# Mutating a minibinder against a bacterial peptidase M15A domain

The surface this binder covers is a patch of short helices and loops, mostly near the target's N-terminus, where charged side chains lie among aromatic and aliphatic ones. The target is a bacterial peptidase M15A C-terminal domain-containing protein, possibly just one domain of it, and its partner is a 93-residue minibinder.

Target sequence: MFYEPKKFTVKELVPPEVYEARGEKALELIDVRIVMILDHLREKLDKPITVNSWSWGGHYSQSGLRDVGHYGSSEKYFNSFSQHKYGRGVDFRVKGMTAEEVRQYIYDHKDEGALKYVTFVEEDVSWVHVDVRNCERITRWSPDRGFLERL

Starting binder: VEKPIRVIVEEENGKIVYKESNSDIFDSGNPKEIYISDKPFSELSEEDILKIVEEFAKKNGFSEIEVVQAYRLKDFAFVGFIPKSPEEYARIR

A model of the two together, with the target as the first chain:
Amino acid sequence: MFYEPKKFTVKELVPPEVYEARGEKALELIDVRIVMILDHLREKLDKPITVNSWSWGGHYSQSGLRDVGHYGSSEKYFNSFSQHKYGRGVDFRVKGMTAEEVRQYIYDHKDEGALKYVTFVEEDVSWVHVDVRNCERITRWSPDRGFLERL
Amino acid sequence: VEKPIRVIVEEENGKIVYKESNSDIFDSGNPKEIYISDKPFSELSEEDILKIVEEFAKKNGFSEIEVVQAYRLKDFAFVGFIPKSPEEYARIR
């Protein structure tokens, strides 16, 4: 089945240099499940969702795909295992909801539509991070507390 | 999913063209092929696009494929596949 992106532009999902190099074709670098998850949340929550904001003057440029610019050197880039590097992770914020509220929505609806693709969620941060890595779902991880009880 | 082989299908100068999409984040220059079609891109079905990808796969020595990613946009489509054969899969590492 072919997926047609609905609510997010390519500029919202990739860094400026990647978009400059590839234009709209940069979309191929984003795992389709990430776009499906974002579209699902945008439709169900019916609230603005911010991933990148660089294209309209904001500060976020590496919340979707991350390129060498995020890491500051080719060595750090090649040594990273971040799902963002592979287009399989995304950081976002939902207007009018705390990150905790959004994470709870995802857990409560984890088997609905595209949310079934979420396998990994970061906890204890002010943004929402989800990704589709190959792990037992849903694995929860905190920068301060390590791995938490799976949902 | 491992690194799928990615194919872009699009219309250029009234013709359907396809190529392997570049695996490097900044390099997009692989040669393109023309697919003979009596339909413009906007009229291609999902089955039509998959036939084009199967032609690409056959030309590159892949017999049976599993599609793992597919995007359809107004002006182009992306299809990512992996070979079903373990031997053929080993060639794309």

Every structure and binding outcome here is computed rather than measured. Each design is made from the best design so far, initially the starting binder, and compared with it.

1. Here's my read on I25Q with Y71M: probably no real difference in predicted affinity. On the binder's third strand, Tyr71 rests against target Pro5, Leu27, Val32 and Val35 and hydrogen-bonds to the backbone of Ile30 and Val32. Methionine keeps only the Leu27 and Val32 packing. In a binder loop, Gln25 trades target Val18 and Arg22 for Leu29, Leu65, Asp67 and Tyr77, with hydrogen bonds to Tyr77 and the Arg66 backbone. A gain may be offsetting a loss, and neither mutation is kept.

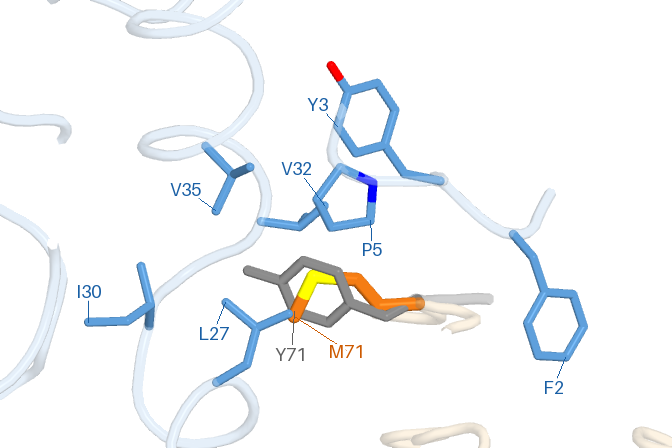
Y71M near target Pro5, Leu27, Val32 and Val35, with the old side chain gray, the new one orange and target residues blue. Only one of the repeated predictions is pictured each time, with dashes for its possible hydrogen bonds; the text follows the consensus of the predictions, so the two can differ.

2. Computationally, the binder carrying A70I and F78Y binds far less favorably than the starting design. Binder Ala70 normally touches target Phe2 and pairs backbones with Tyr3, while binder Phe78 lies against target Lys25 and Glu28. The variant cannot be placed reliably on the target, so crowding by the larger side chains is only a guess. Both mutations are dropped.

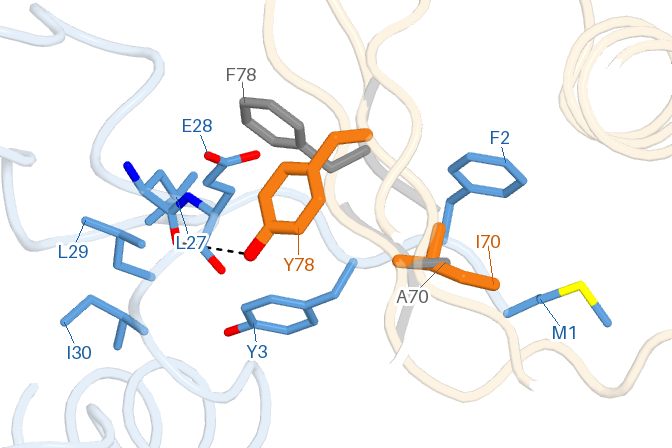
A70I and F78Y, with target Phe2, Tyr3, Leu27 and Glu28.

3. The F78L variant gains a great deal of predicted affinity. On the binder's fourth strand, leucine keeps the contacts with target Lys25 and Glu28 and adds Leu27. A smaller, branched side chain may fit this helix better than a flat ring. Elsewhere, binder Phe26 picks up target Asp67, and binder Glu46 reaches target Met1. F78L is carried forward.

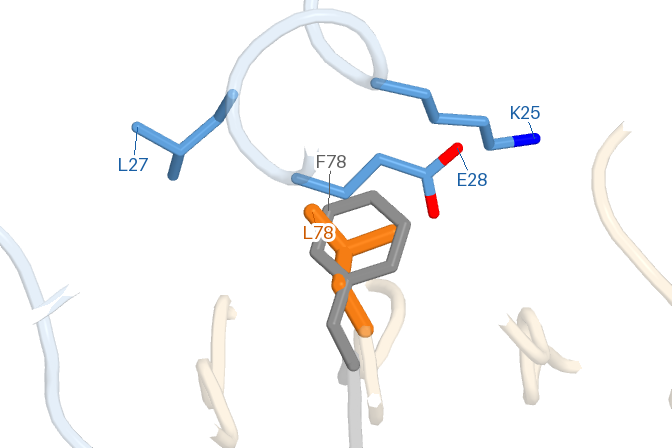
F78L beside target Lys25, Leu27 and Glu28.

4. The predicted affinity with L50R about equals that of the best design so far. Leu50, in the binder's first helix, leans on target Phe2, whereas arginine only grazes Met1. Several other binder residues also contact that ring, which may make the loss tolerable. Leucine stays.

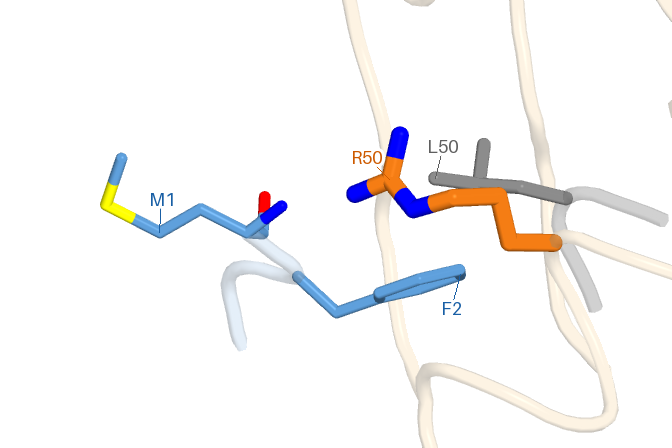
L50R next to target Met1 and Phe2.

5. With Q69N, the binder is predicted to hold the target more tightly. Gln69, on the binder's third strand, hydrogen-bonds to the backbone of target Glu28 and Val32. Asparagine keeps both bonds and adds one to Ile30, although it gives up packing against Val32. The shorter side chain seems to position its amide better along this backbone. Q69N joins F78L.

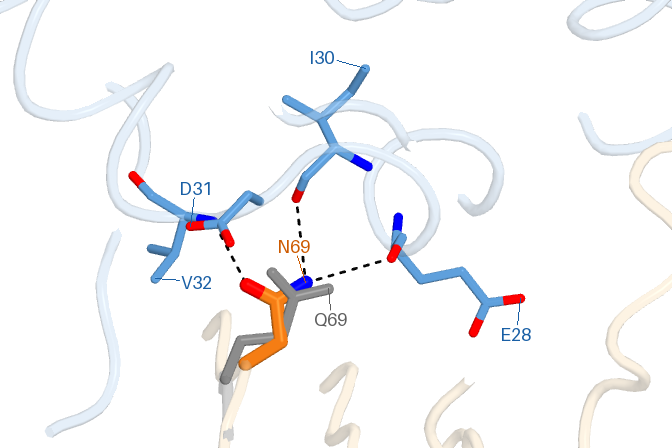
Q69N among target Glu28, Ile30, Asp31 and Val32.

6. My read on N22D with N69Q is a loss in predicted affinity. Binder loop residue Asn22 makes a backbone hydrogen bond with target Arg22, which aspartate hardly reaches. Binder Gln69 again lacks the bond to target Ile30. Undoing the previous gain could explain the drop, so the cost of N22D itself is unclear. Neither is kept.

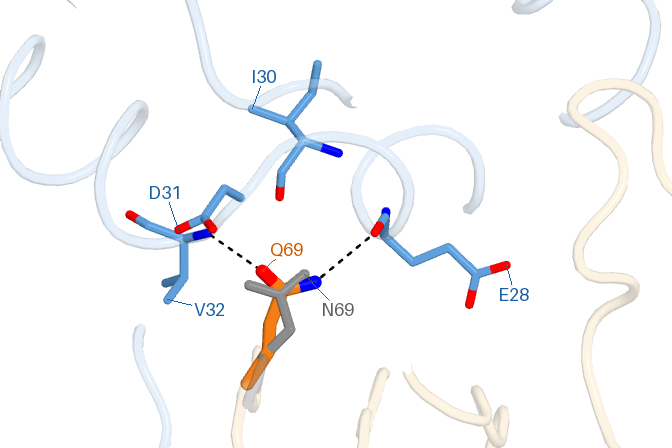
N69Q with target Glu28, Ile30, Asp31 and Val32.

7. In the computed comparison, the binder carrying D24A and Y71R fares far worse than the best design so far. Binder loop residue Asp24 ordinarily has a backbone hydrogen bond with target Arg22, and binder Tyr71 occupies a largely hydrophobic patch. Putting a charge there is plausibly costly, but no dependable complex emerges to show the new contacts. Both mutations are discarded.

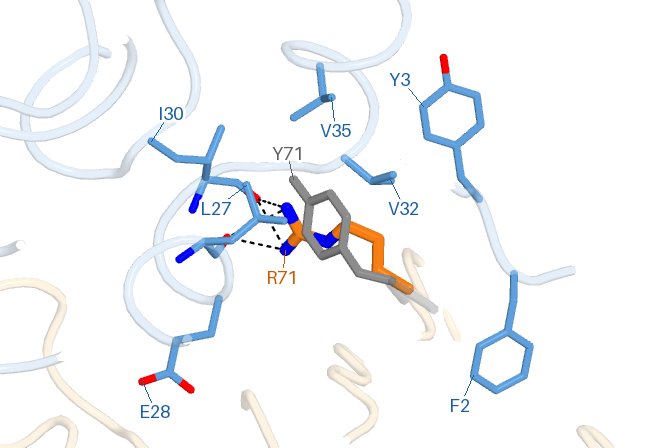
Y71R with target Leu27, Ile30, Val32 and Val35.

8. The variant with K19R and S28L gains predicted affinity. Neither original residue touches the target steadily. Leu28, in a binder loop, now lies against target Arg22 and Lys25, whose long carbon stems can offer a nonpolar surface. Arg19, on the binder's second strand, brings a positive charge close to target Lys25, which looks unhelpful. Leucine is the more tempting explanation, but neither mutation is tested alone. Both are carried forward.

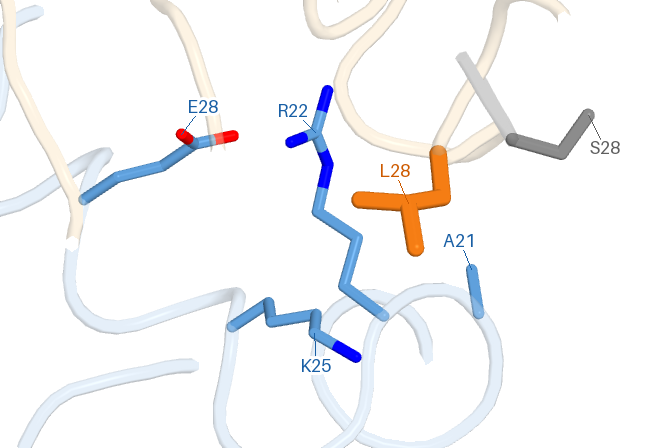
Binder mutation S28L beside target Ala21, Arg22, Lys25 and Glu28.

9. The modelled affinity with R6P trails that of the best design so far. On the binder's first strand, Arg6 contacts target Glu28 and Leu29 and hydrogen-bonds to the Glu28 backbone. Proline merely brushes Glu28 and, lacking a backbone NH, may also disturb the strand. Arginine stays.

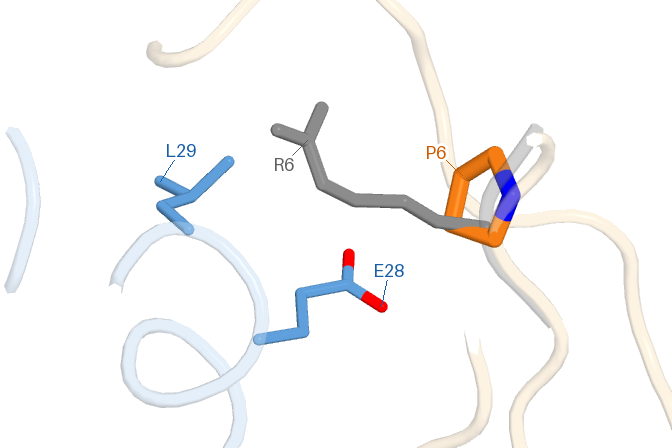
R6P near target Glu28 and Leu29.

10. With Y71G and L78S, the binder is predicted to bind far less tightly. The mutations remove the ring that meets target Pro5, Leu27, Val32 and Val35 and the leucine that meets target Lys25, Leu27 and Glu28. Lost hydrophobic packing is a likely cause, though the modelled complex is too uncertain to confirm it. Neither is retained.

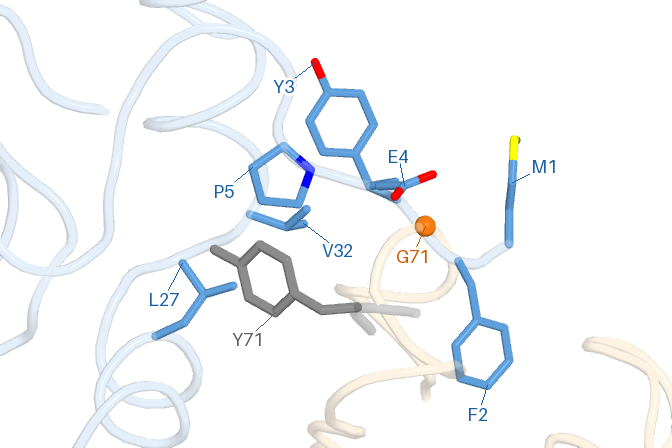
Y71G laid onto the earlier design's pose, with target Tyr3, Pro5, Leu27 and Val32.

11. Here's my read on V7K with R72H: a large loss in predicted affinity. Binder position 7, on the first strand, has no steady target contact before or after. Binder His72, like the arginine, touches target Phe2 and pairs backbones with Tyr3. Binder Asn69 slips off target Asp31, but the contacts do not explain so large a drop. The pair is rejected.

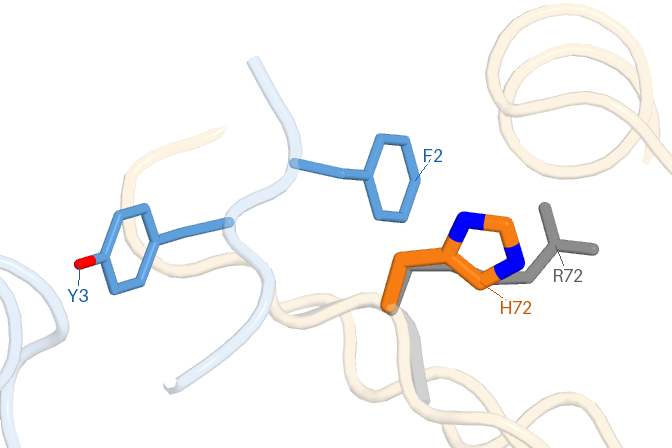
R72H alongside target Phe2 and Tyr3.

12. Computationally, the binder carrying L50M and Y71V compares very unfavorably with the best design so far. Binder Met50 still meets target Phe2. Binder Val71 keeps target Pro5 and Val32 but loses Leu27, Val35 and the tyrosine's hydrogen bonds, while binder Asn69 loses its bond to target Glu28. Since position 50 tolerates arginine, Y71V is the likelier cause. Neither mutation stays.

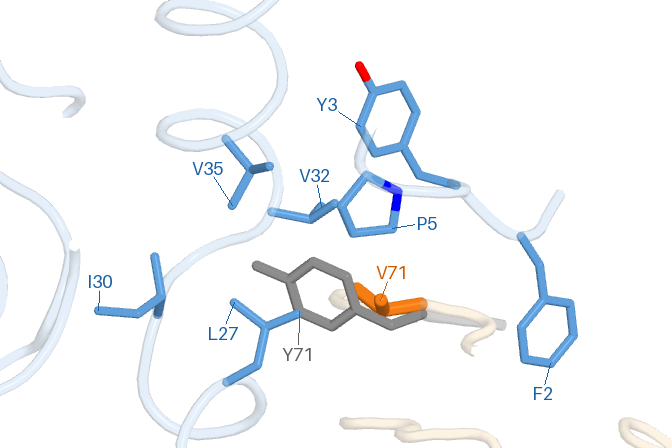
Y71V facing target Pro5, Leu27, Val32 and Val35.

13. The variant with V7I and Y71T loses a great deal of predicted affinity. Binder position 7 still makes no steady contact, and Thr71 reaches only target Pro5. Threonine has a hydroxyl, but is probably too short to deliver it where tyrosine does. Binder Asn69 again loses its bond to target Glu28. Both mutations are set aside.

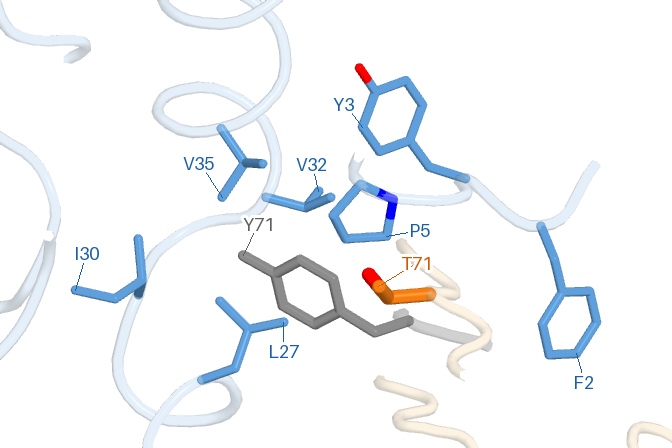
Y71T with target Pro5, Leu27, Ile30 and Val32.

14. The expected affinity with L28S and Y71L falls far below that of the best design so far. Binder Ser28 gives up target Arg22 and Lys25 and just skims Ala21. Binder Leu71 retains target Pro5, Leu27 and Val32, but neither Val35 nor the hydrogen bonds. Contacts thin out at both sites, so both mutations may contribute, and neither is kept.

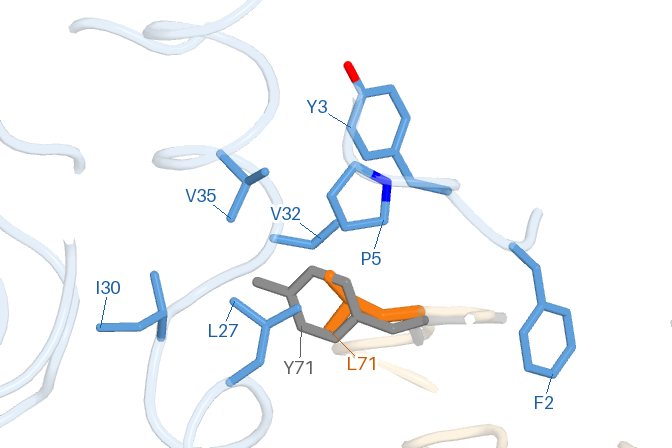
Y71L among target Pro5, Leu27, Val32 and Val35.

15. With L28M, the modelled binder appears to bind about as tightly. Methionine stays against target Arg22 but leaves Lys25, which suggests some latitude in the shape of the hydrophobic side chain at this loop position. Leucine remains.

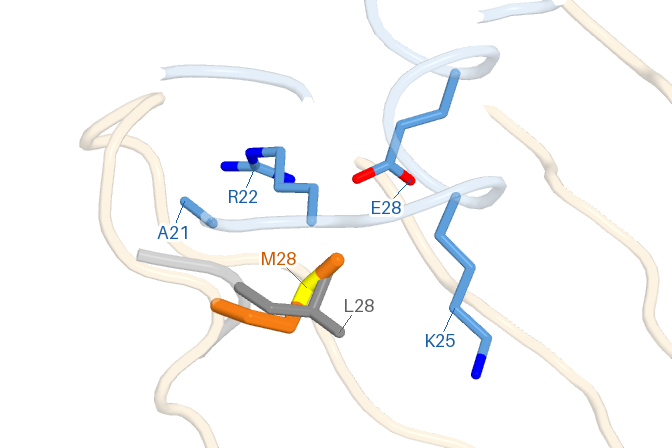
Binder mutation L28M near target Ala21, Arg22 and Lys25.

16. My read on E10R is a large loss in predicted affinity. Glu10, on the binder's first strand, forms a salt bridge with target Lys25, whereas arginine finds no steady partner. The reversal probably swaps attraction for repulsion, especially with binder Arg19 already near that lysine. Binder loop residues Ile25, Phe26 and Asp27 also lose contacts. Glutamate stays.

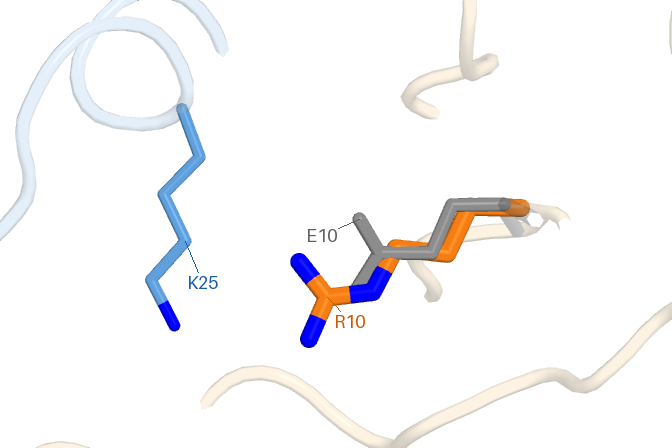
E10R and target Lys25.

Design 8 is the best overall. It carries K19R, S28L, Q69N and F78L, its interface is modelled with confidence, and it is predicted to bind far better than the start.

Final binder: VEKPIRVIVEEENGKIVYRESNSDIFDLGNPKEIYISDKPFSELSEEDILKIVEEFAKKNGFSEIEVVNAYRLKDFALVGFIPKSPEEYARIR

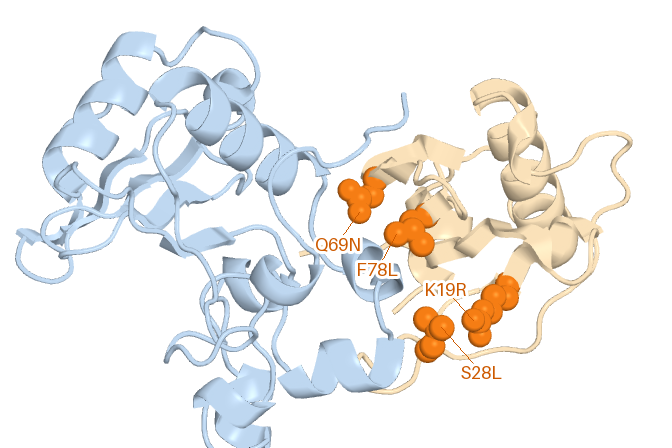
The whole final complex, with the target pale blue, the binder pale orange and the side chains that differ from the start as orange spheres.

So what does this target want from a binder? The predictions favor a third strand that pairs with target Tyr3 through binder positions 70 and 72, with asparagine at 69 to hydrogen-bond to the target backbone and tyrosine at 71 to combine such bonds with hydrophobic packing. Along the target surface from Arg22 to Leu29, they favor a binder with leucine rather than phenylalanine at 78, glutamate at 10 and arginine at 6. Leucine or methionine suits binder position 28, at least alongside Arg19, and position 50 is forgiving.

The predictions argue against reversing the charge at binder position 10, putting proline at 6, and combining A70I with F78Y or V7K with R72H. They also favor leaving binder Tyr71 alone. It is never mutated by itself, but every design that replaces it fares far worse, except the one pairing methionine with I25Q.